# Shaping a nanobody against a bacterial peptidase A2 domain

This site on a bacterial peptidase A2 domain-containing protein mixes aromatic and aliphatic side chains with loops rich in serine and charged residues. A binder has to cover the greasy parts while replacing the hydrogen bonds that polar groups lose when water leaves. All structures and outcomes here are a structural model's predictions, plausible but untested by experiment.

Target: MITKVKIKFISPIDGSVSDTPTEHAIPVVPLTVWPSSSKDINVYKPNGLKAGAYALIDTGADLCYVDSDFADDLKLPIAEKTTVSGATSTIETTVRHAVISFTEDERVFSTELTSVPLVSNGRKFQVVFGMQLIKMGALTMDFSNQVFELTFFN

Starting nanobody: QVQLVESGGGLVQAGGSLRLSCAASGRTDILDMVGWFRQAQGKEREFVATILLMAGKTYYTNSVKGRFTISRDDATNTVYLQMNSLKPEDTAIYYCAAGRIGYNTLVRDPRDYDYWGQGTQVTVSS

A model of the two together, with the target as the first chain:
Amino acid sequence: MITKVKIKFISPIDGSVSDTPTEHAIPVVPLTVWPSSSKDINVYKPNGLKAGAYALIDTGADLCYVDSDFADDLKLPIAEKTTVSGATSTIETTVRHAVISFTEDERVFSTELTSVPLVSNGRKFQVVFGMQLIKMGALTMDFSNQVFELTFFN
Amino acid sequence: QVQLVESGGGLVQAGGSLRLSCAASGRTDILDMVGWFRQAQGKEREFVATILLMAGKTYYTNSVKGRFTISRDDATNTVYLQMNSLKPEDTAIYYCAAGRIGYNTLVRDPRDYDYWGQGTQVTVSS
């Protein structure tokens, strides 16, 4: 089974989304996020909690990240505590368990997302897909042929 | 270890209804999804329906949409398949299956389900 996810382009200014690259727009994929089961959390049996999001495709990041408020609103289970280093400071935060899907169809992923401020810092996306997720498939960014896809294989 | 026990199968006239139950026991806290597959005589096992336990999201094969409903009881580890408007083509052994969602899971693929019940026969007479 092959799943192709169309990459869209979001304006960092107003959050408008286009199927084609516009000036200054950045590559995102739409997805649905919900809590996963976790033995470390164990208390959790939420029904129906889920939210749509945009995920930045970021080949310059090793890990995947989630907006802190978005993660808290979804009650994503905490896997562990961690730190994220910036240029001048280190932030203590948490790693969250989540299930994600790019389509309403049949492919789902259990993943870990490091919680960081994104939306409160003006970002128009709630998730960052780093290489940890991107390398599970193939990324195509072909501006010459206008093909912008993330592909997952069985 | 997880054990799944199906019940509710039987013989029914076309147009009738049956409700299948799948009772899960053991390490059920590790399960992410529970679903139903069926196998008619001489055919491959096919996907029928699945529910994702945390999100409540449901999936159905096209031939049963609008007729079958998968659900769960939050107070028990039991998943149901309500089968309405049954047709002779629905005749099969129905299997309950359960599994975890991994890093790349196809909810309609039986190979992504780790635990299986023994099956229950559903026979729809014309």

Residues are numbered sequentially along each chain, with no antibody numbering scheme. Every change is in the binder, and each variant is compared with the working design, the best so far.

## Variant 1

With alanine in place of Arg27 and asparagine in place of Asp32, predicted affinity decreases sharply. In CDR1, Arg27 has no stable contact, while Asp32 hydrogen-bonds to the target's Ser37. The variant cannot be placed reliably. Neutral asparagine may be a weaker acceptor there, but either change could be responsible.

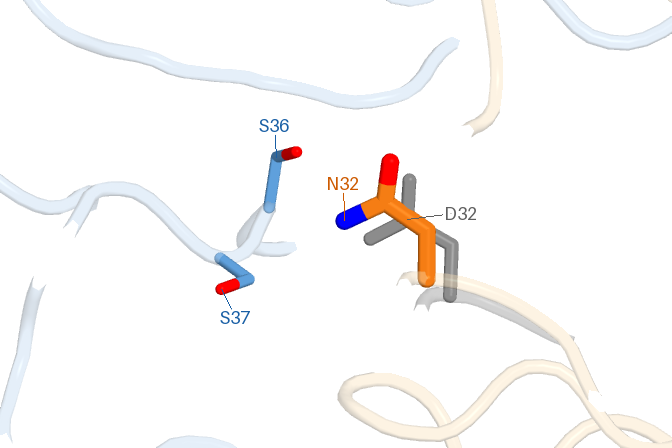
Asparagine in place of Asp32 near the target's Ser36 and Ser37, with the old side chain gray, the new one orange and target residues blue. Each close-up shows one of several predicted models, with close polar atoms joined by dashes; the discussion ignores those that don't recur across predictions.

## Variant 2

Glutamate in place of Asp29 and leucine in place of Ile101 give a predicted loss. Glu29 gains contact with the target's Ile41. In CDR3, however, Ile101 lies against the target's Val99, Val108, Phe109 and Ser110, and leucine keeps only the valines. Branching farther from the backbone may suit this patch less well.

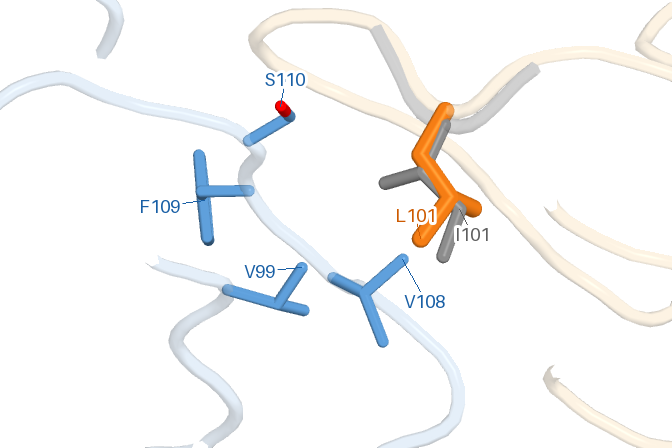
Leucine in place of Ile101, with the target's Val99, Val108, Phe109 and Ser110.

## Variant 3

Threonine in place of Asp32, with valine in place of Ile101, is predicted to be very harmful. No dependable binding mode emerges. Both changes shorten a contacting side chain, which could weaken the bond to the target's Ser37 and the hydrophobic contact together.

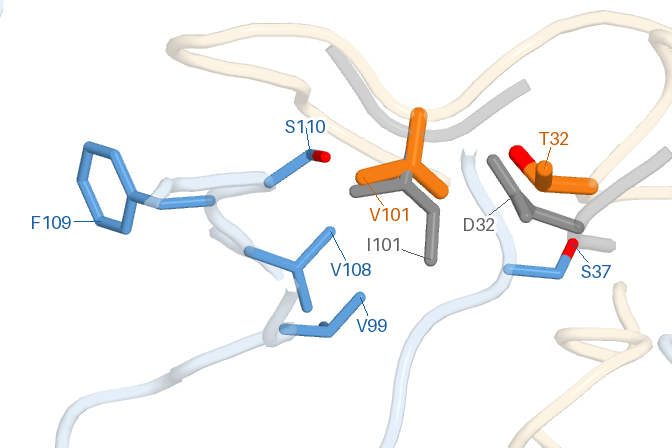
Valine in place of Ile101 and threonine in place of Asp32, with the target's Ser37, Val99, Val108, Phe109 and Ser110.

## Variant 4

With glutamate in place of Tyr103 and asparagine in place of Arg108, the modelled interface improves. In CDR3, Tyr103 rests on the target's Met136, which glutamate only grazes. Asn108 stays against the target's Glu106 but gives up arginine's salt bridge, and the binder's Tyr59 now touches that glutamate too. These contacts do not readily explain the gain. This becomes the working design.

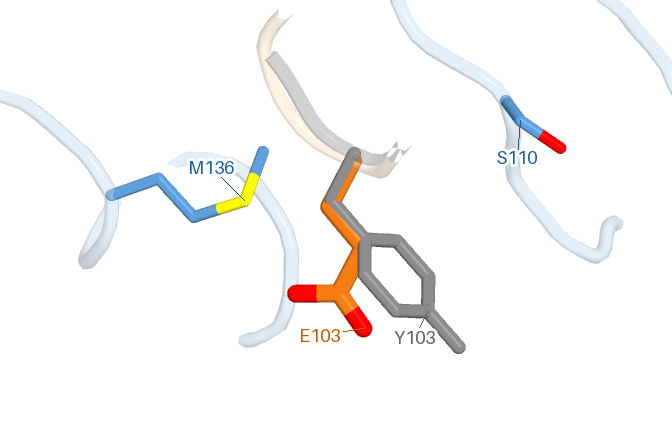
Glutamate in place of Tyr103, with the target's Ser110 and Met136.

## Variant 5

Threonine in place of Ile101 and leucine in place of Val107 bring a large predicted loss, and the binder shifts position. Leu107 preserves valine's contacts, including the backbone bond to the target's Glu106. Thr101 only skims the patch that isoleucine covers, so this smaller, polar side chain is the likelier cause.

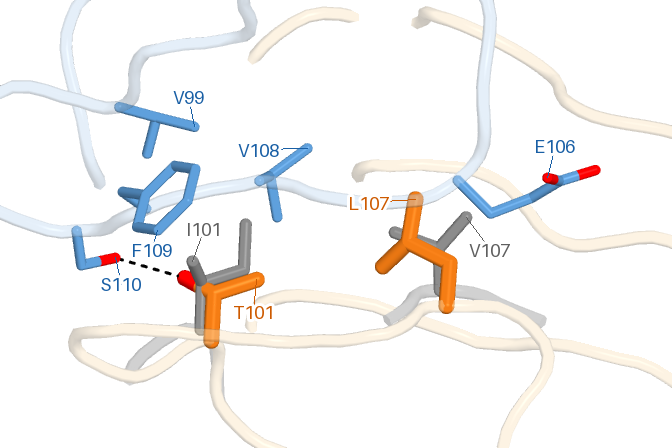
Threonine in place of Ile101 and leucine in place of Val107, with the target's Val99, Glu106, Val108, Phe109 and Ser110.

## Variant 6

A variant with tyrosine in place of Ala55 and leucine in place of Ile101 is inferior by the score. In CDR2, Tyr55 keeps alanine's contact with the target's Trp34, reaches its Val99 and hydrogen-bonds to its Pro35 backbone. Leu101 again loses the target's Phe109 and Ser110, and the binder's Met54 and Val107 shed contacts. Those losses may outweigh tyrosine's additions.

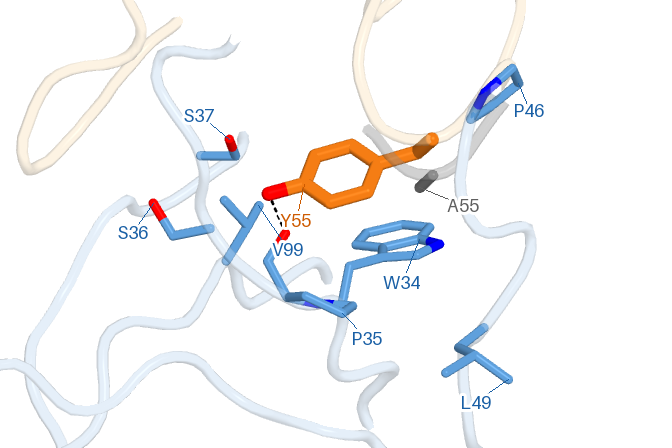
Tyrosine in place of Ala55, with target residues including Trp34, Pro35 and Val99.

## Variant 7

Predicted affinity increases with isoleucine in place of Met54 and proline in place of Ala55. Met54 touches the target's Pro35 and Ser37; Ile54 touches its Ser37 and Val43 and makes a backbone hydrogen bond to its Trp34. Proline keeps alanine's contact with that tryptophan. Both new residues restrict backbone motion and may hold CDR2 in a suitable shape. Both are carried forward.

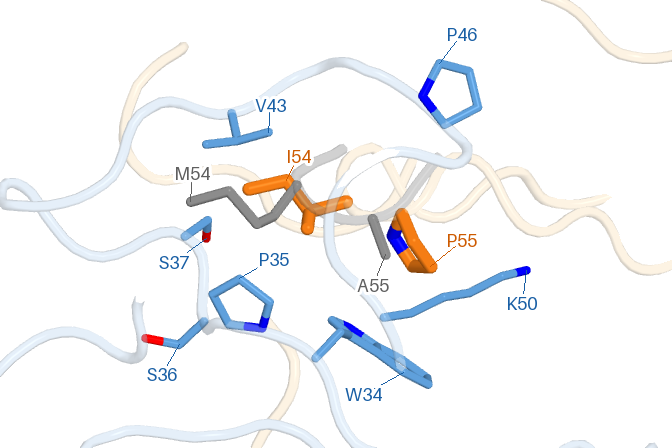
Isoleucine in place of Met54 and proline in place of Ala55, with target residues including Trp34, Ser37 and Val43.

## Variant 8

Alanine in place of Gly99 and leucine in place of Asn108 yield a predicted gain. CDR3 position 99 has no lasting target contact either way, and leucine, like asparagine, leans on the target's Glu106. Elsewhere, the binder's Leu31 and Asp32 gain hydrogen bonds to the target's Ser37, while Ile54 trades its bond to the target's Trp34 for contact with neighboring Pro35. The benefit may be indirect, through better seating of the loops. The working design takes both changes.

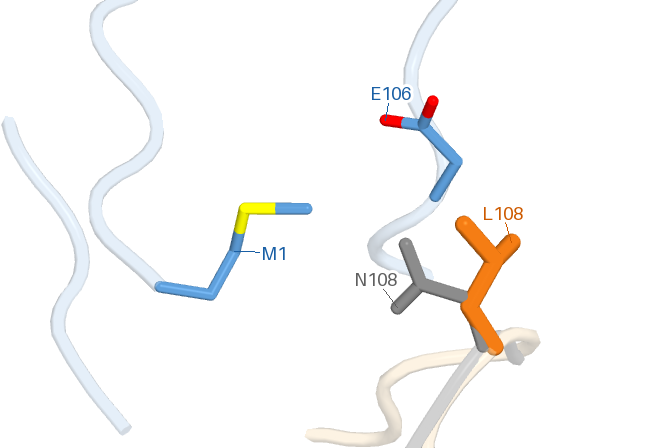
Leucine in place of Asn108, with the target's Met1 and Glu106.

## Variant 9

The modelled interface deteriorates with threonine in place of Asp29 and asparagine in place of Arg100. In the working design, Asp29 touches the target's Lys39, and both its backbone and CDR3's Arg100 hydrogen-bond to the target's Ser37. Neither replacement holds a contact, and the binder's Leu31 and Asp32 also lose bonds to that serine. These bonds appear to support one another.

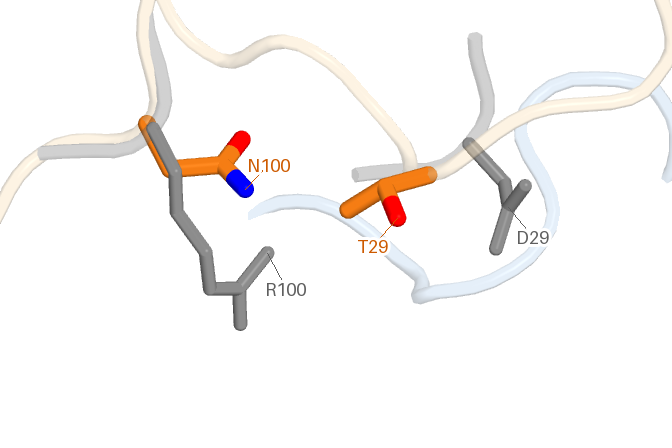
Threonine in place of Asp29 and asparagine in place of Arg100, with the old binder overlaid on the new pose and no target residue near enough to draw.

## Variant 10

With valine in place of Leu52 and tryptophan in place of Tyr59, predicted affinity falls steeply. Both CDR2 positions keep their partners, the target's Trp34 and Asp105 backbone respectively, and Trp59 adds the target's Glu106 and Val108. But the binder's Ile54 no longer nestles against the target's Trp34 and Pro35. The altered sizes may reseat the loop, though the contacts hardly explain so large a loss.

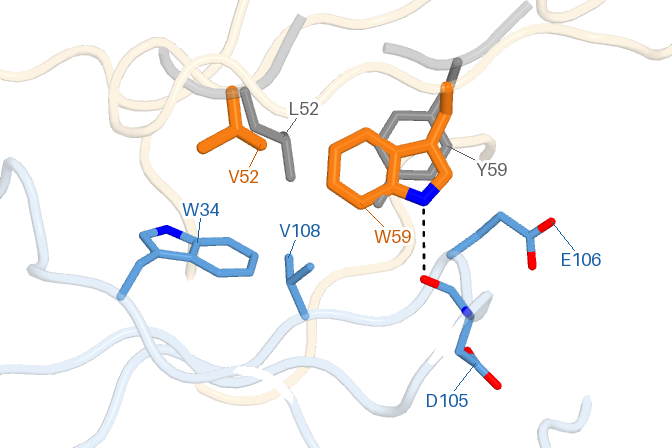
Tryptophan in place of Tyr59 and valine in place of Leu52, with the target's Trp34, Asp105, Glu106 and Val108.

## Variant 11

Phenylalanine in place of both Leu52 and Leu53 is far inferior by the score. The leucines meet the target's Trp34 and Val43, respectively. Phe52 touches the target's Val108 instead, and Phe53 finds no regular partner. Rigid rings seem a poor match for these spaces, despite being hydrophobic.

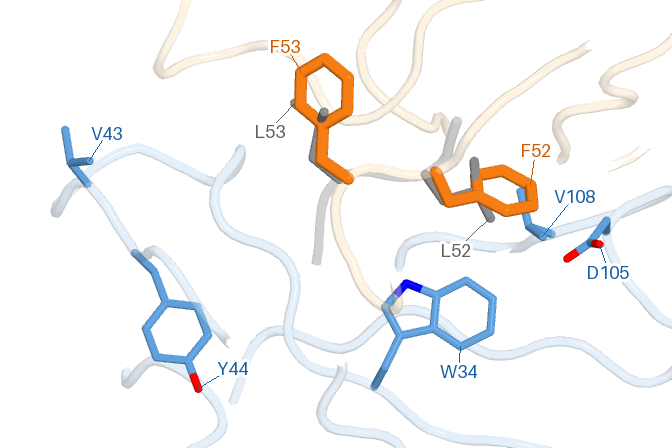
Phenylalanine in place of Leu52 and Leu53, with target residues including Trp34, Val43 and Val108.

## Variant 12

Serine in place of Gly102 and alanine in place of Leu106 are together predicted to be strongly harmful. Ser102 retains glycine's backbone bond to the target's Ser110. Leu106 covers the target's Met1, Glu106 and Arg107, which alanine scarcely reaches. Even charged side chains offer carbon stems to bury, and uncovering them probably contributes to the loss.

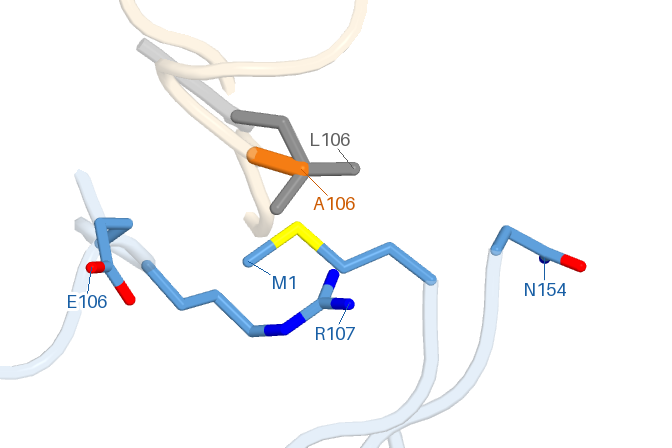
Alanine in place of Leu106, with the target's Met1, Glu106, Arg107 and Asn154.

## Variant 13

A large predicted loss follows isoleucine in place of Leu53 and serine in place of Asn104. Ile53 loses leucine's contact with the target's Val43. In CDR3, Asn104 touches the target's Phe109 and hydrogen-bonds to its Arg107 and Phe153 backbone; serine misses only Phe153, probably for lack of reach. Either lost contact could matter.

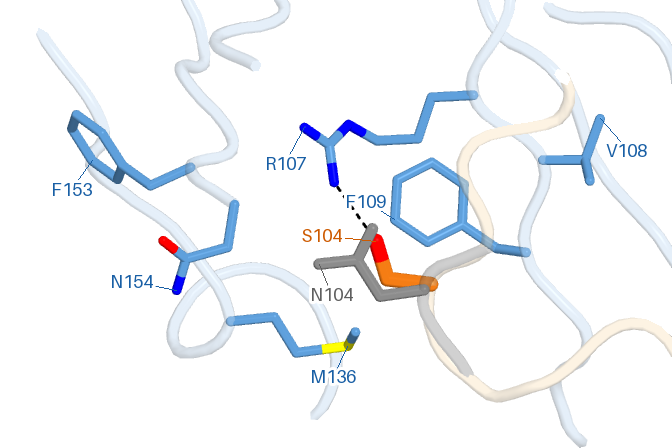
Serine in place of Asn104, with target residues including Arg107, Phe109 and Phe153.

## Variant 14

With lysine in place of Tyr59 and valine in place of Asn104, the modelled interface deteriorates badly. The binder's placement is too uncertain to read contacts. Valine's side chain cannot make asparagine's hydrogen bonds, and flexible lysine may not reproduce tyrosine's bond to the target's Asp105 backbone.

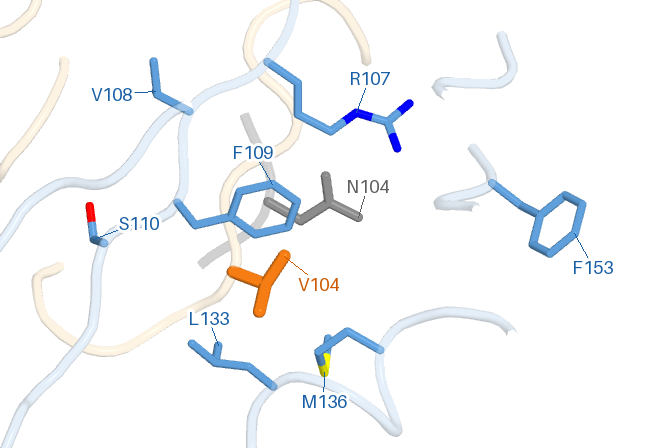
Valine in place of Asn104, with target residues including Arg107, Phe109 and Phe153.

## Variant 15

Leucine in place of Ile54 and methionine in place of Pro55 decrease predicted affinity. In the working design, Ile54 meets the target's Trp34, Pro35, Ser37, Ile41 and Val43, with a backbone bond to its Gly48. Leucine keeps only Ser37 and Ile41. Met55 stays on the target's Trp34 but swaps its Lys50 for its Val99. A more flexible CDR2 may fit less closely.

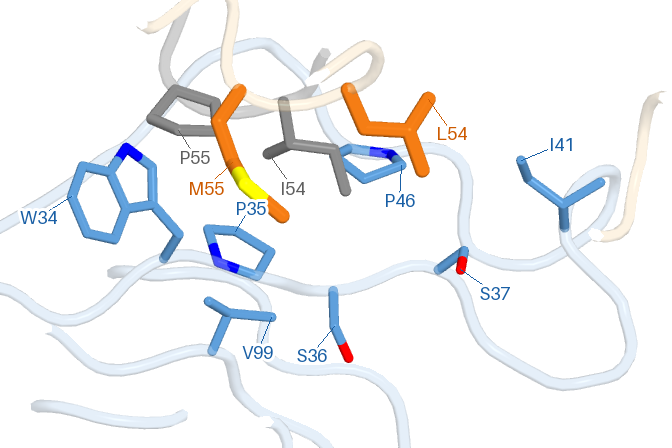
Leucine in place of Ile54 and methionine in place of Pro55, with target residues including Trp34, Ser37, Ile41 and Val99.

## Variant 16

Isoleucine in place of Leu31, with methionine in place of Ile54, is predicted to be harmful. Ile31 loses leucine's backbone bond to the target's Ser37. Met54 keeps the target's Trp34 and Pro35 but reaches toward its Tyr44 and Pro46, leaving isoleucine's other contacts. This fits a preference for Ile54 without isolating it.

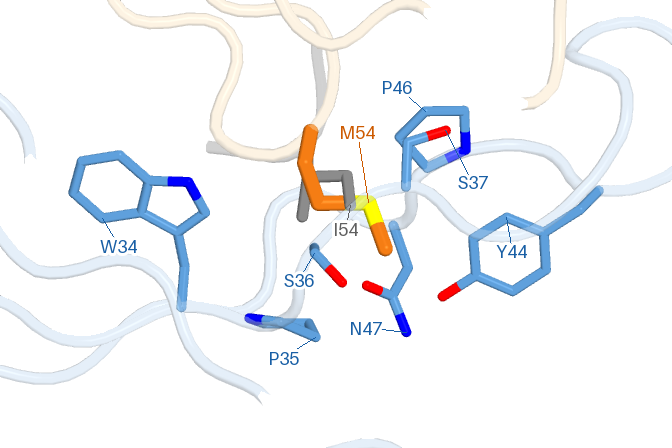
Methionine in place of Ile54, with target residues including Trp34, Pro35, Tyr44 and Pro46.

## What this target wants from a binder

The best design is variant 8, with Ile54, Pro55, Ala99, Glu103 and Leu108 as its changes. It is far superior to the start by the score, and its interface is modelled with confidence.

Final nanobody: QVQLVESGGGLVQAGGSLRLSCAASGRTDILDMVGWFRQAQGKEREFVATILLIPGKTYYTNSVKGRFTISRDDATNTVYLQMNSLKPEDTAIYYCAAARIGENTLVLDPRDYDYWGQGTQVTVSS

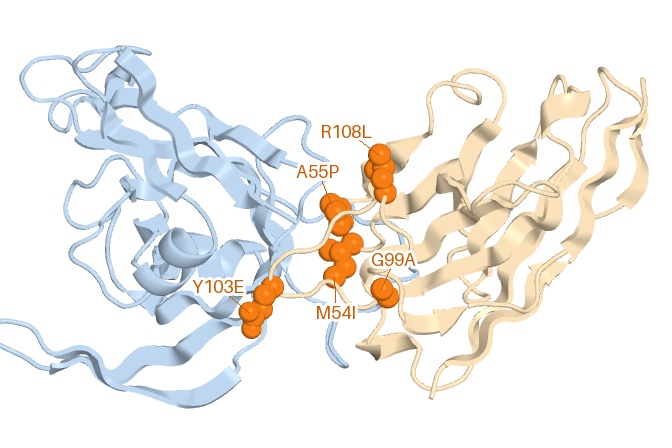
The final complex, with the target pale blue, the binder pale orange and side chains that differ from the start as orange spheres.

Because changes came in pairs, preferences at single positions are inferences. The predictions favor a CDR3 whose Gly102, Thr105 and Val107 form backbone bonds with the target's Ser110, Val108 and Glu106. Around that pairing, they favor isoleucine at 101 for the hydrophobic patch, asparagine's polar reach at 104 and leucine's bulk at 106. The starting tyrosine at 103 and salt bridge at 108 appear dispensable.

In CDR2, they favor aliphatic Leu52, Leu53, Ile54 and Pro55 around the target's Trp34 and Val43, with Tyr59 bonding to its Asp105 backbone. The target's Ser37 calls for hydrogen-bond partners, supplied by the binder's Asp32, Arg100 and backbone from 29 to 31.

The predictions argue against shortening the side chains at 100, 101, 104 or 106, placing rings at 52 and 53, and assuming that leucine and isoleucine are interchangeable. At this site, shape appears to matter as much as chemical class.